# A helical minibinder against a DUF488 domain-containing protein

The starting design is a 63-residue minibinder that lays its first and third helices against a DUF488 domain-containing protein, on a surface made mostly of loops. The structures and binding effects described here may be plausible, but all are computed and none is measured.

Target sequence: MLVSVKNFIMIKVKRIYDEPSPEDGLRVLVDRLWPRGVKKEVARVDVWLKEIAPSDELRKWFSHDPGRWEEFKVKYREELEGNPNLARLAQLVRENNAVTLLYSAKDRDRNNAVALREVLEGYLSRS

Starting binder: QNEPLSEYQQLLKEEVAEMAREYGKENPKLREIYERLKKEPLTRDEFLEILDEFNYEIWEFMQ

Structure prediction before any mutation:
Amino acid sequence: MLVSVKNFIMIKVKRIYDEPSPEDGLRVLVDRLWPRGVKKEVARVDVWLKEIAPSDELRKWFSHDPGRWEEFKVKYREELEGNPNLARLAQLVRENNAVTLLYSAKDRDRNNAVALREVLEGYLSRS
Amino acid sequence: QNEPLSEYQQLLKEEVAEMAREYGKENPKLREIYERLKKEPLTRDEFLEILDEFNYEIWEFMQ
């Protein structure tokens, strides 16, 4: 229980506009686009892993529509299959006491970072 | 949230306002966003709402 649960417990999701905290651990931005007007030294992003973000096509299709959330998760999981950055992100989680996935979207419950954490937790549990 | 901006959010506001002012010379919607960012006091909820609008408008403008 502790080994697998420990990995899941250490993955956080946080909006990039919220105040950074020491408890965030390694801060990883998982959006394809850097938020305009946000300087890197101010945002305290440790890693920008834009290649793991949803495709532009999927992002535009989703358009933050709550009615498309469940289908978005399915489509994004399919995009992540075969994405080498999933393994890279999993390694970052193993190497750090805490990792926080950062996103800019308005909806805190239905966004790419939330979906990614779900996939990542499943990926890590198979190790 | 009716809380005041954190120091972090004040820094973000300054950066976004500078962009909104500059691009607002050519984009009335970004000029309007700039004027809203100048309003004081600005609550956290108001700021985050303006940021969402800014991100949408700046993306449309830069395409």
């Amino acid at each position: 229980m502790l080994v697998s649960v420990k990995n899941f417990i250490m993955i956080k999701v946080k909006r990039i506009y919220d105040e950074p905290s020491p408890e965030d651990g390694l801060r990883v931005l998982v959006d394809r686009l850097w938020p305009r007007g946000v300087k890197k030294e101010v945002a305290r992003v440790d890693v920008w892993l834009k290649e793991i973000a949803p495709s532009d096509e999927l992002r535009k299709w989703f358009s933050h529509d709550p009615g498309r959330w469940e289908e978005f998760k399915v489509k994004y999981r399919e995009e992540l299959e075969g994405n080498p950055n999933l393994a890279r992100l999993a390694q970052l989680v193993r190497e750090n006491n805490a990792v926080t996935l950062l996103y800019s979207a308005k909806d805190r419950d239905r966004n790419n970072a939330v979906a990614l954490r779900e996939v990542l937790e499943g990926y890590l549990s198979r190790s | 949230q009716n809380e005041p901006l954190s120091e972090y959010q004040q820094l973000l506001k300054e950066e976004v306002a500078e962009m909104a002012r500059e691009y607002g010379k050519e984009n009335p919607k970004l000029r309007e966003i700039y004027e809203r960012l100048k309003k004081e006091p600005l609550t956290r909820d108001e700021f985050l709402e303006i940021l969402d609008e800014f991100n949408y408008e700046i993306w449309e403008f830069m395409q």

On binder helix 1, Y8 lies along the target loop from I16 to P20, L11 and L12 meet target V42, and E15, V16 and M19 follow the target loop from R36 to K39. On helix 3, D52 forms a salt bridge with target R15, while F54, I58 and M62 gather around target R36. Both helices touch target Y17.

Every mutation is in the binder, and each variant is built from and compared with the baseline, the best design up to that point.

## Helix 1 and the target's R36–V42 stretch

L12M/M19E changes two helix 1 residues: L12, which touches target Y17, V38 and V42, and M19, which rests against target R36 and G37. Predicted affinity is about the same, and the starting design remains the baseline. M12 keeps target Y17 and V38 but misses V42, while the new glutamate forms a salt bridge with target R36. Binder E15 replaces V16 against target G37, and binder S6 loses its hydrogen bond to target E19. Gains and losses may cancel, although the pair does not reveal either mutation's own effect.

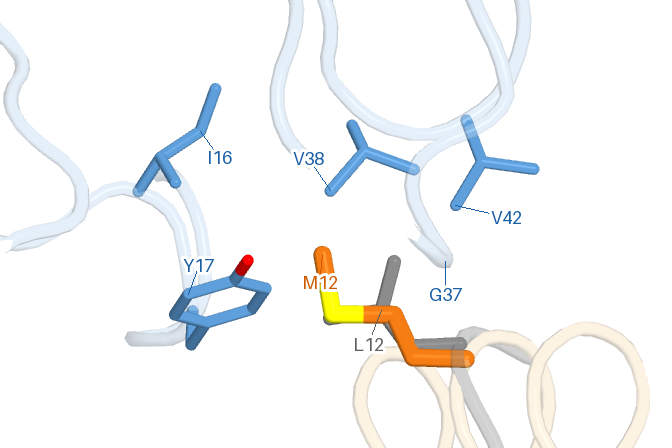
L12M near target Y17, V38 and V42, with the old side chain in gray, the new one in orange and target residues in blue. Here and below, any dashes link polar atoms that lie close in one sampled model; only those that persist from model to model count as bonds in the text.

L12K puts a lysine in place of the same leucine, among target Y17, V38 and V42. Predicted affinity decreases sharply, and the variant is dropped. The binder can no longer be placed reliably on the target. A likely explanation is that this nonpolar patch can accommodate leucine or methionine but offers nothing to repay the cost of taking a charge out of water.

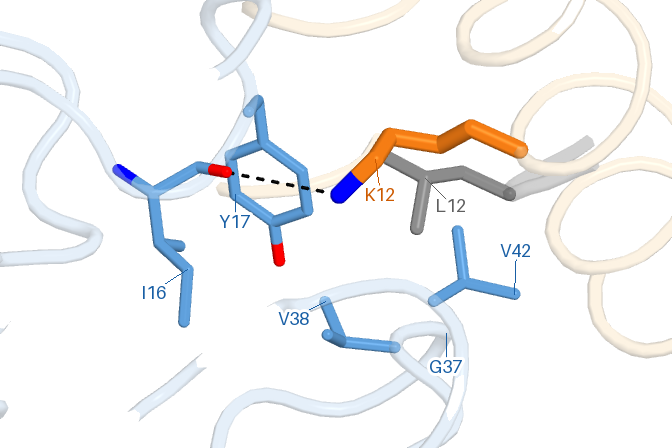
L12K with target I16, Y17, V38 and V42.

M19F swaps the methionine beside target R36 and G37 for an aromatic ring. There is little change in predicted affinity, so the baseline keeps M19. The phenylalanine touches the same two residues, while binder V16 loses contact with target G37. This position appears fairly tolerant of different side chains.

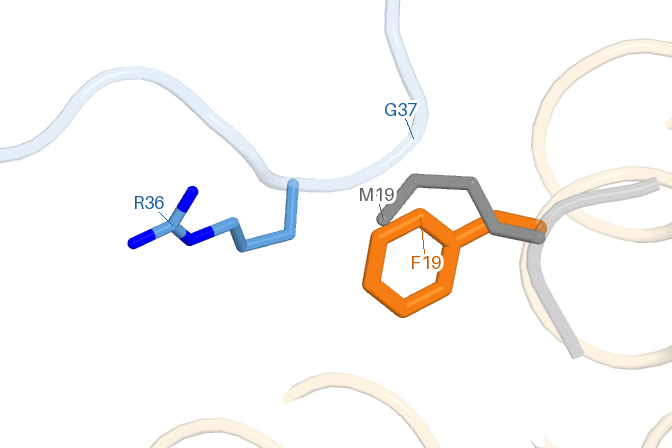
M19F beside target R36 and G37.

## Helix 3 over target R15 and Y17

N55E replaces an asparagine that hydrogen-bonds to target Y17. Predicted affinity increases, and the variant becomes the baseline. E55 preserves that bond, reaches target P35 and adds a hydrogen bond to the backbone of target R36. The longer side chain probably helps by spanning two target loops, and its negative charge suits a neighborhood that includes target R15 and R36.

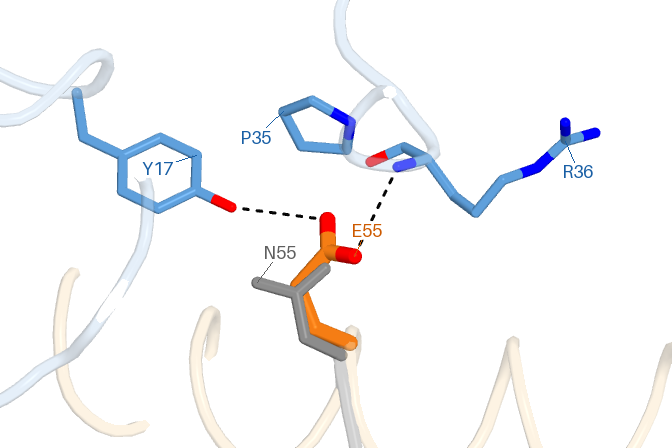
N55E with target Y17, P35 and R36.

L51I moves the branch point of a side chain that leans on target Y17. This gives an increase in predicted affinity, and I51 is carried forward. The isoleucine touches the same tyrosine, and binder E55 now lies against it as well. A better fit around the ring is plausible, though the contacts change too little to establish the cause.

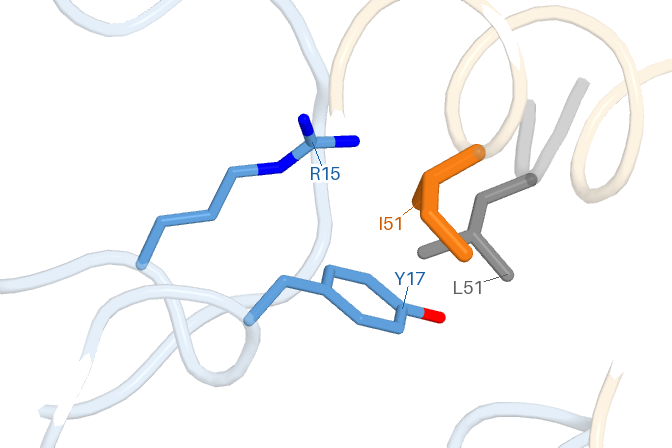
L51I next to target R15 and Y17.

D52E adds one methylene to the aspartate that pairs with target R15 and touches target K106. Predicted affinity decreases greatly, so D52 stays. E52 still meets target K106 but loses the salt bridge, and a contact gained between binder L48 and target Y17 does not compensate. Since the charge is unchanged, the exact placement of the carboxylate seems to matter.

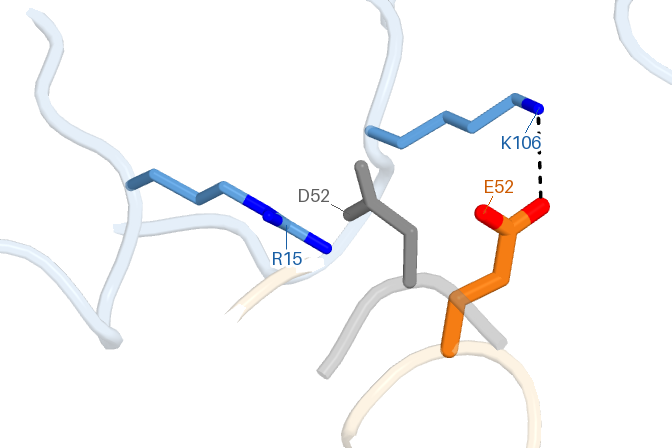
D52E with target R15 and K106.

## The target's I16–P20 loop and the interface rim

Y8I/W59Q alters both ends of the interface. Binder Y8 hydrogen-bonds to the backbone of target I16 and touches target Y17 through P20, V42 and A43, while binder W59 lies against target L33 and R36. The result is a large decrease in predicted affinity, and neither mutation is kept. No dependable bound arrangement emerges. Losing the tyrosine's ring and hydroxyl is a plausible cause, but this variant cannot separate that from losing the tryptophan.

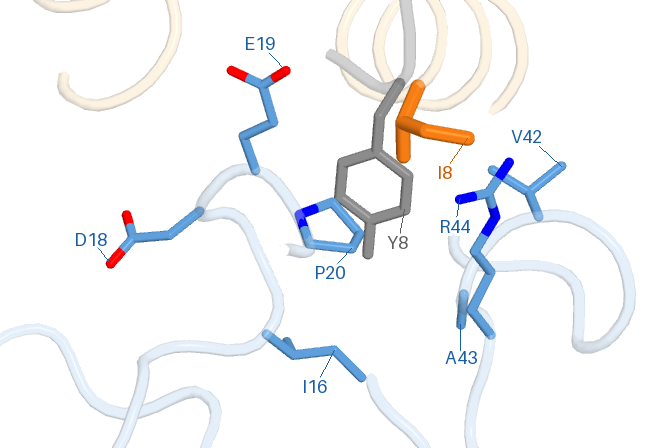
Y8I among target I16, D18, E19, P20, V42 and A43.

Y23W enlarges a helix 1 aromatic residue that has no consistent contact with the target. Predicted affinity decreases, leaving the baseline as it is. The tryptophan finds no lasting partner on the target either, so the contacts do not explain the result. An effect on the binder's own fold is one possibility.

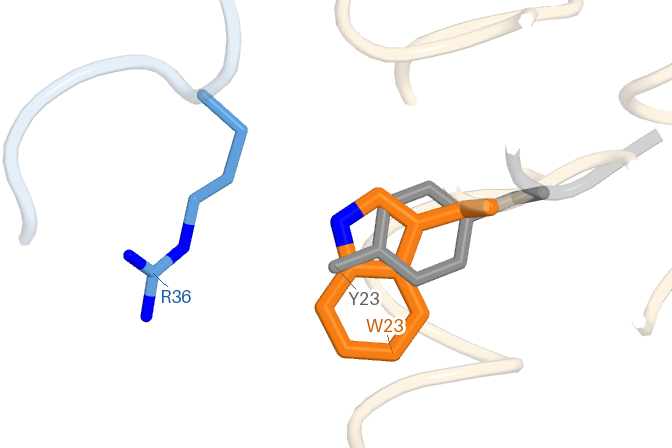
Y23W shown with target R36.

S6R replaces a small residue that sits in the loop before helix 1 and touches target E19. Predicted affinity decreases steeply, and the serine is retained. R6 touches the same glutamate without forming a salt bridge, which leaves the loss unexplained by contacts. Serine often caps the start of a helix, and arginine may be unable to take over such a role here.

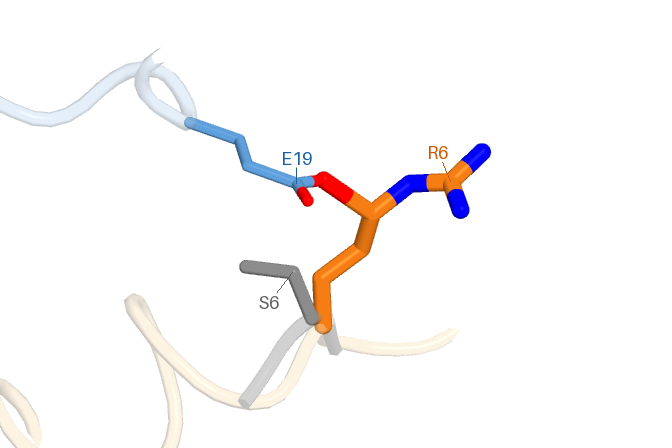
S6R beside target E19.

L48Y changes a helix 3 leucine that only grazes target R15, Y17, D18 and R108. Predicted affinity increases, and Y48 joins I51 and E55 in the baseline. The new ring rests against target Y17, and the residue hydrogen-bonds to target D18. Tyrosine seems to fill a gap that leucine leaves open, with a polar tip suited to the acidic residue beyond.

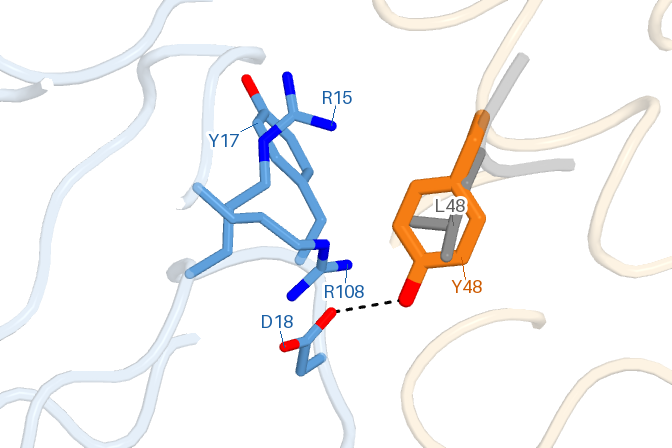
L48Y with target R15, Y17, D18 and R108.

Y8Q substitutes a flexible amide for the tyrosine that bonds to the backbone of target I16 and lies between the target's Y17–P20 segment and its V42 and A43. A large decrease in predicted affinity follows, and the baseline keeps Y8. The variant's position on the target is too uncertain to assign contacts. This single mutation shows that the tyrosine matters in its own right, probably because its broad ring fills a space that neither glutamine nor the earlier isoleucine can.

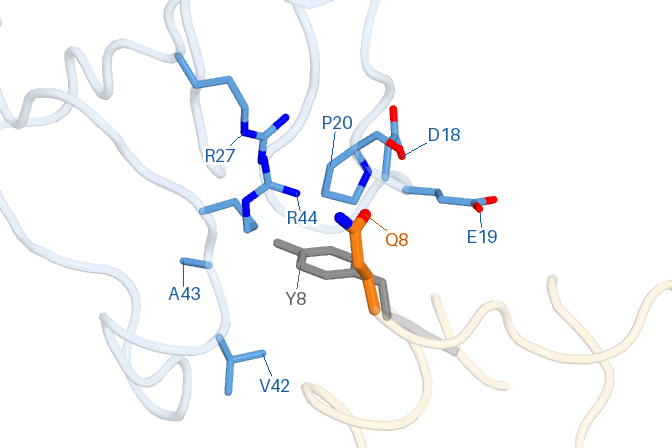
Y8Q, overlaid on the baseline's pose, with target D18, E19, P20, V42 and A43.

## Helix 3 from target D18 to R36

E55A trims away the glutamate that, in this baseline, both touches target Y17 and hydrogen-bonds to it. Predicted affinity decreases, so E55 stays. Alanine makes no persistent contact with the target, although binder E15 gains one with target V42. Together with N55E, this suggests that the position benefits from a long, acidic side chain able to accept hydrogen bonds.

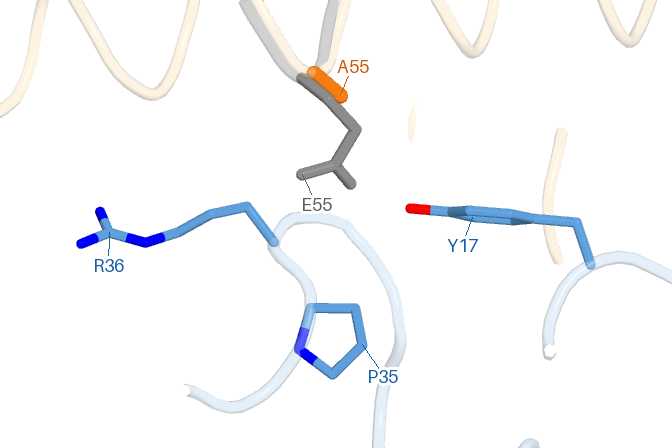
E55A near target Y17, P35 and R36.

F54W/W59E changes two aromatic residues: F54, against target R36 and G37, and W59, against target L33. Predicted affinity increases with the pair, and both mutations enter the baseline. W54 lies along target R36 and hydrogen-bonds to its backbone, while E59 only brushes that arginine. Elsewhere, binder E55 gains a salt bridge with target R15, binder F47 meets target Y17 and binder E15 meets target V42, while binder V16 leaves target G37. The indole offers a hydrogen-bond donor that phenylalanine lacks, and an acid may suit this basic region, but neither mutation can be credited alone.

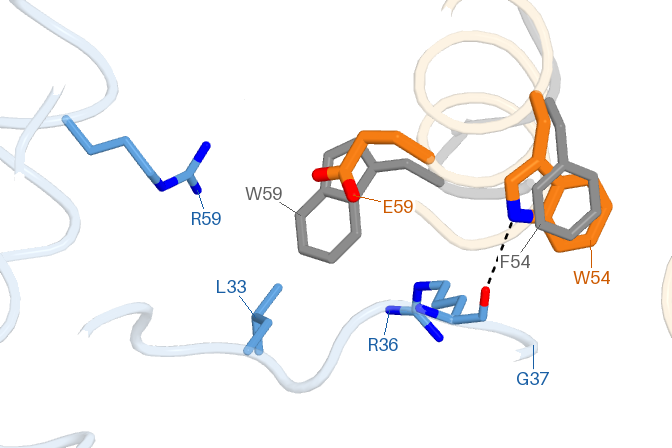
F54W/W59E with target L33, R36 and G37.

Y48R/I58W replaces the tyrosine that touches target Y17 and bonds to target D18, along with an isoleucine that rests on target R36. Predicted affinity decreases markedly, and the baseline stands. R48 loses both of the tyrosine's interactions and brings a positive charge close to target R108, while W58 still touches target R36. Helix 1 also changes its hold: binder Y8 loses target A43, L12 loses target V42, and Q9 loses its bond to the backbone of target Y17. In exchange, binder S6 bonds to target E19, and binder E15 and V16 reach target G37. Repulsion and lost packing at position 48 are a likely cause, though the bulk of W58 could contribute.

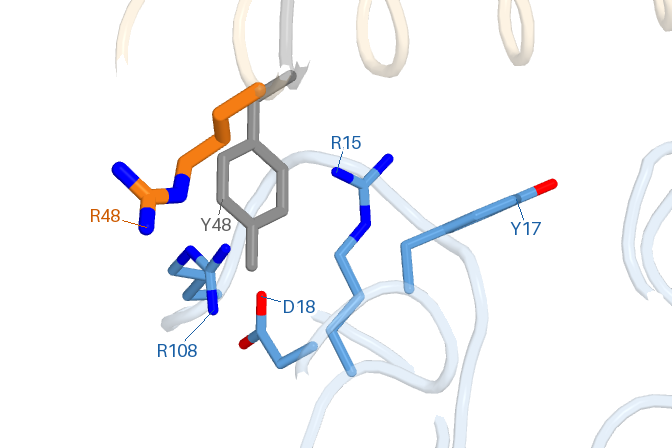
Y48R with target R15, Y17, D18 and R108.

S6H/D52Q puts histidine in place of the serine beside target E19, and a neutral amide in place of the aspartate that pairs with target R15 and touches target K106. The decrease in predicted affinity is large, and both mutations are discarded. H6 still touches target E19 and Q52 still touches target K106, but the salt bridge from position 52 is gone. Binder Q9 gains a hydrogen bond to target E19, while binder F47 loses target Y17. Each position has already proved sensitive on its own, so either or both may be responsible.

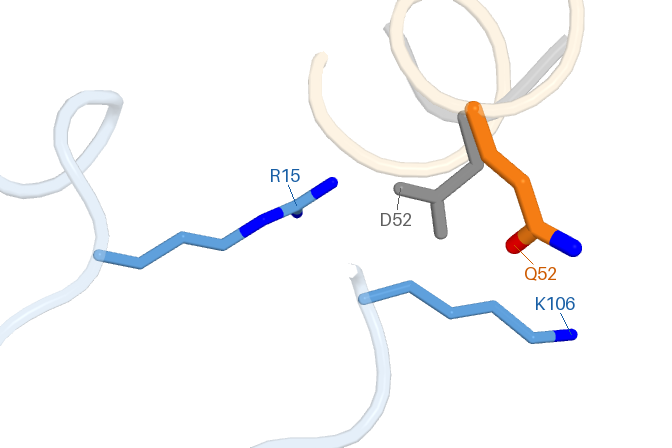
D52Q beside target R15 and K106.

I51G removes a branched side chain that sits against target Y17. Predicted affinity decreases substantially, so I51 is retained. Glycine has no sustained contact with the target, and two salt bridges disappear: binder R44 to target E19, and binder E55 to target R15. The mutation probably leaves a cavity beside the tyrosine, and glycine's flexibility may also loosen helix 3 enough to disturb the residues on either side.

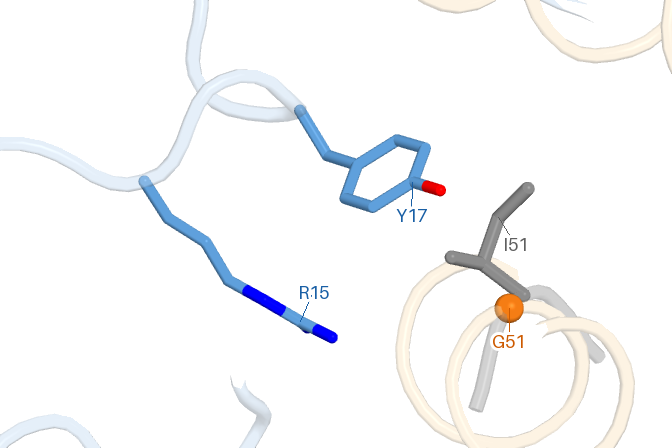
I51G next to target R15 and Y17.

E59D shortens the glutamate that makes only glancing contact with target R36. Predicted affinity holds roughly steady, and the baseline keeps E59. D59 does form a salt bridge with target R36. An ion pair at the rim may be worth little, since both partners can interact with water instead.

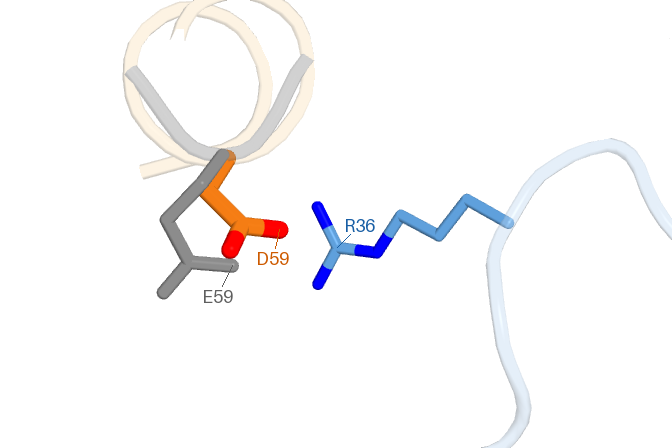
E59D beside target R36.

D52R reverses the charge of the aspartate that pairs with target R15 and lies against target K106. Predicted affinity decreases sharply, and the variant is set aside. The modelled complex has no well-defined arrangement. An arginine here would remove the salt bridge and crowd a positive charge between two others, which fits the view that this site needs a short, acidic side chain.

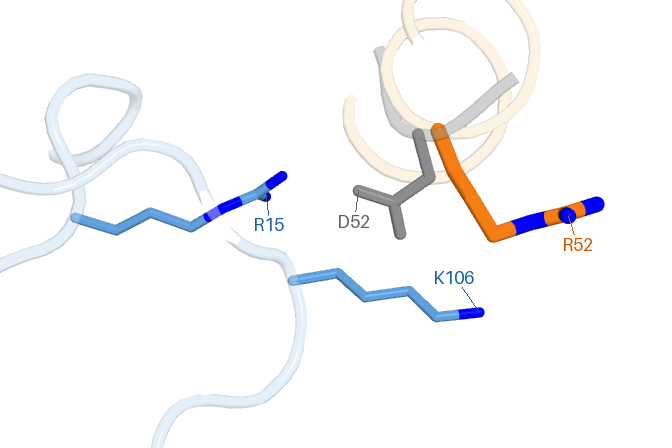
D52R with target R15 and K106.

## The whole interface

The best design overall carries L48Y/L51I/F54W/N55E/W59E, all on helix 3. Its predicted affinity is far higher than that of the starting design, and its interface is modelled with confidence.

Final binder: QNEPLSEYQQLLKEEVAEMAREYGKENPKLREIYERLKKEPLTRDEFYEIIDEWEYEIEEFMQ

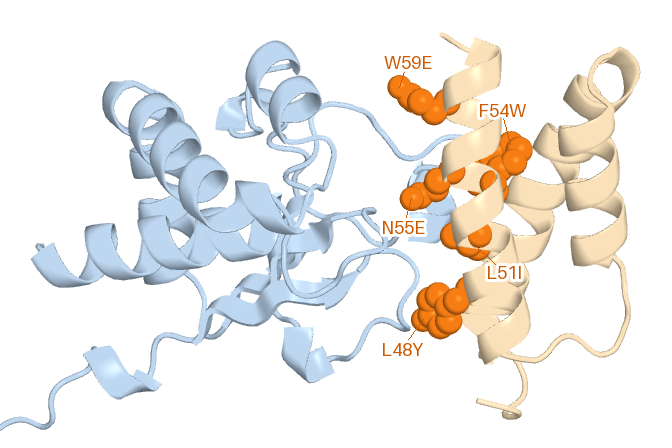
The final complex, with the target in pale blue, the binder in pale orange and the side chains that differ from the start as orange spheres.

The predictions favor a binder that surrounds target Y17 with nonpolar and aromatic side chains. Binder L12, F47, Y48 and I51 do this, with isoleucine preferred to leucine at 51 and the tyrosine at 48 also bonding to target D18. On helix 1, they favor keeping Y8, which combines broad ring contacts with a hydrogen bond to the backbone of target I16.

Beside that core, they favor acids of particular lengths facing target R15: aspartate at binder position 52 and glutamate at 55. Near target R36, they favor tryptophan at binder position 54 together with an acid at 59, a benefit seen only for the pair. Either acid serves at 59, and binder position 19 also leaves some freedom.

The changes to avoid, according to the same predictions, are lysine at binder position 12, loss of the ring at 8, glycine at 51, alanine at 55, and a longer, neutral or positive side chain at 52. Binder S6 and Y23 are best left alone, even though their contacts do not show why. Arginine at binder position 48, close to target R108, is also suspect, although it is tested only alongside I58W.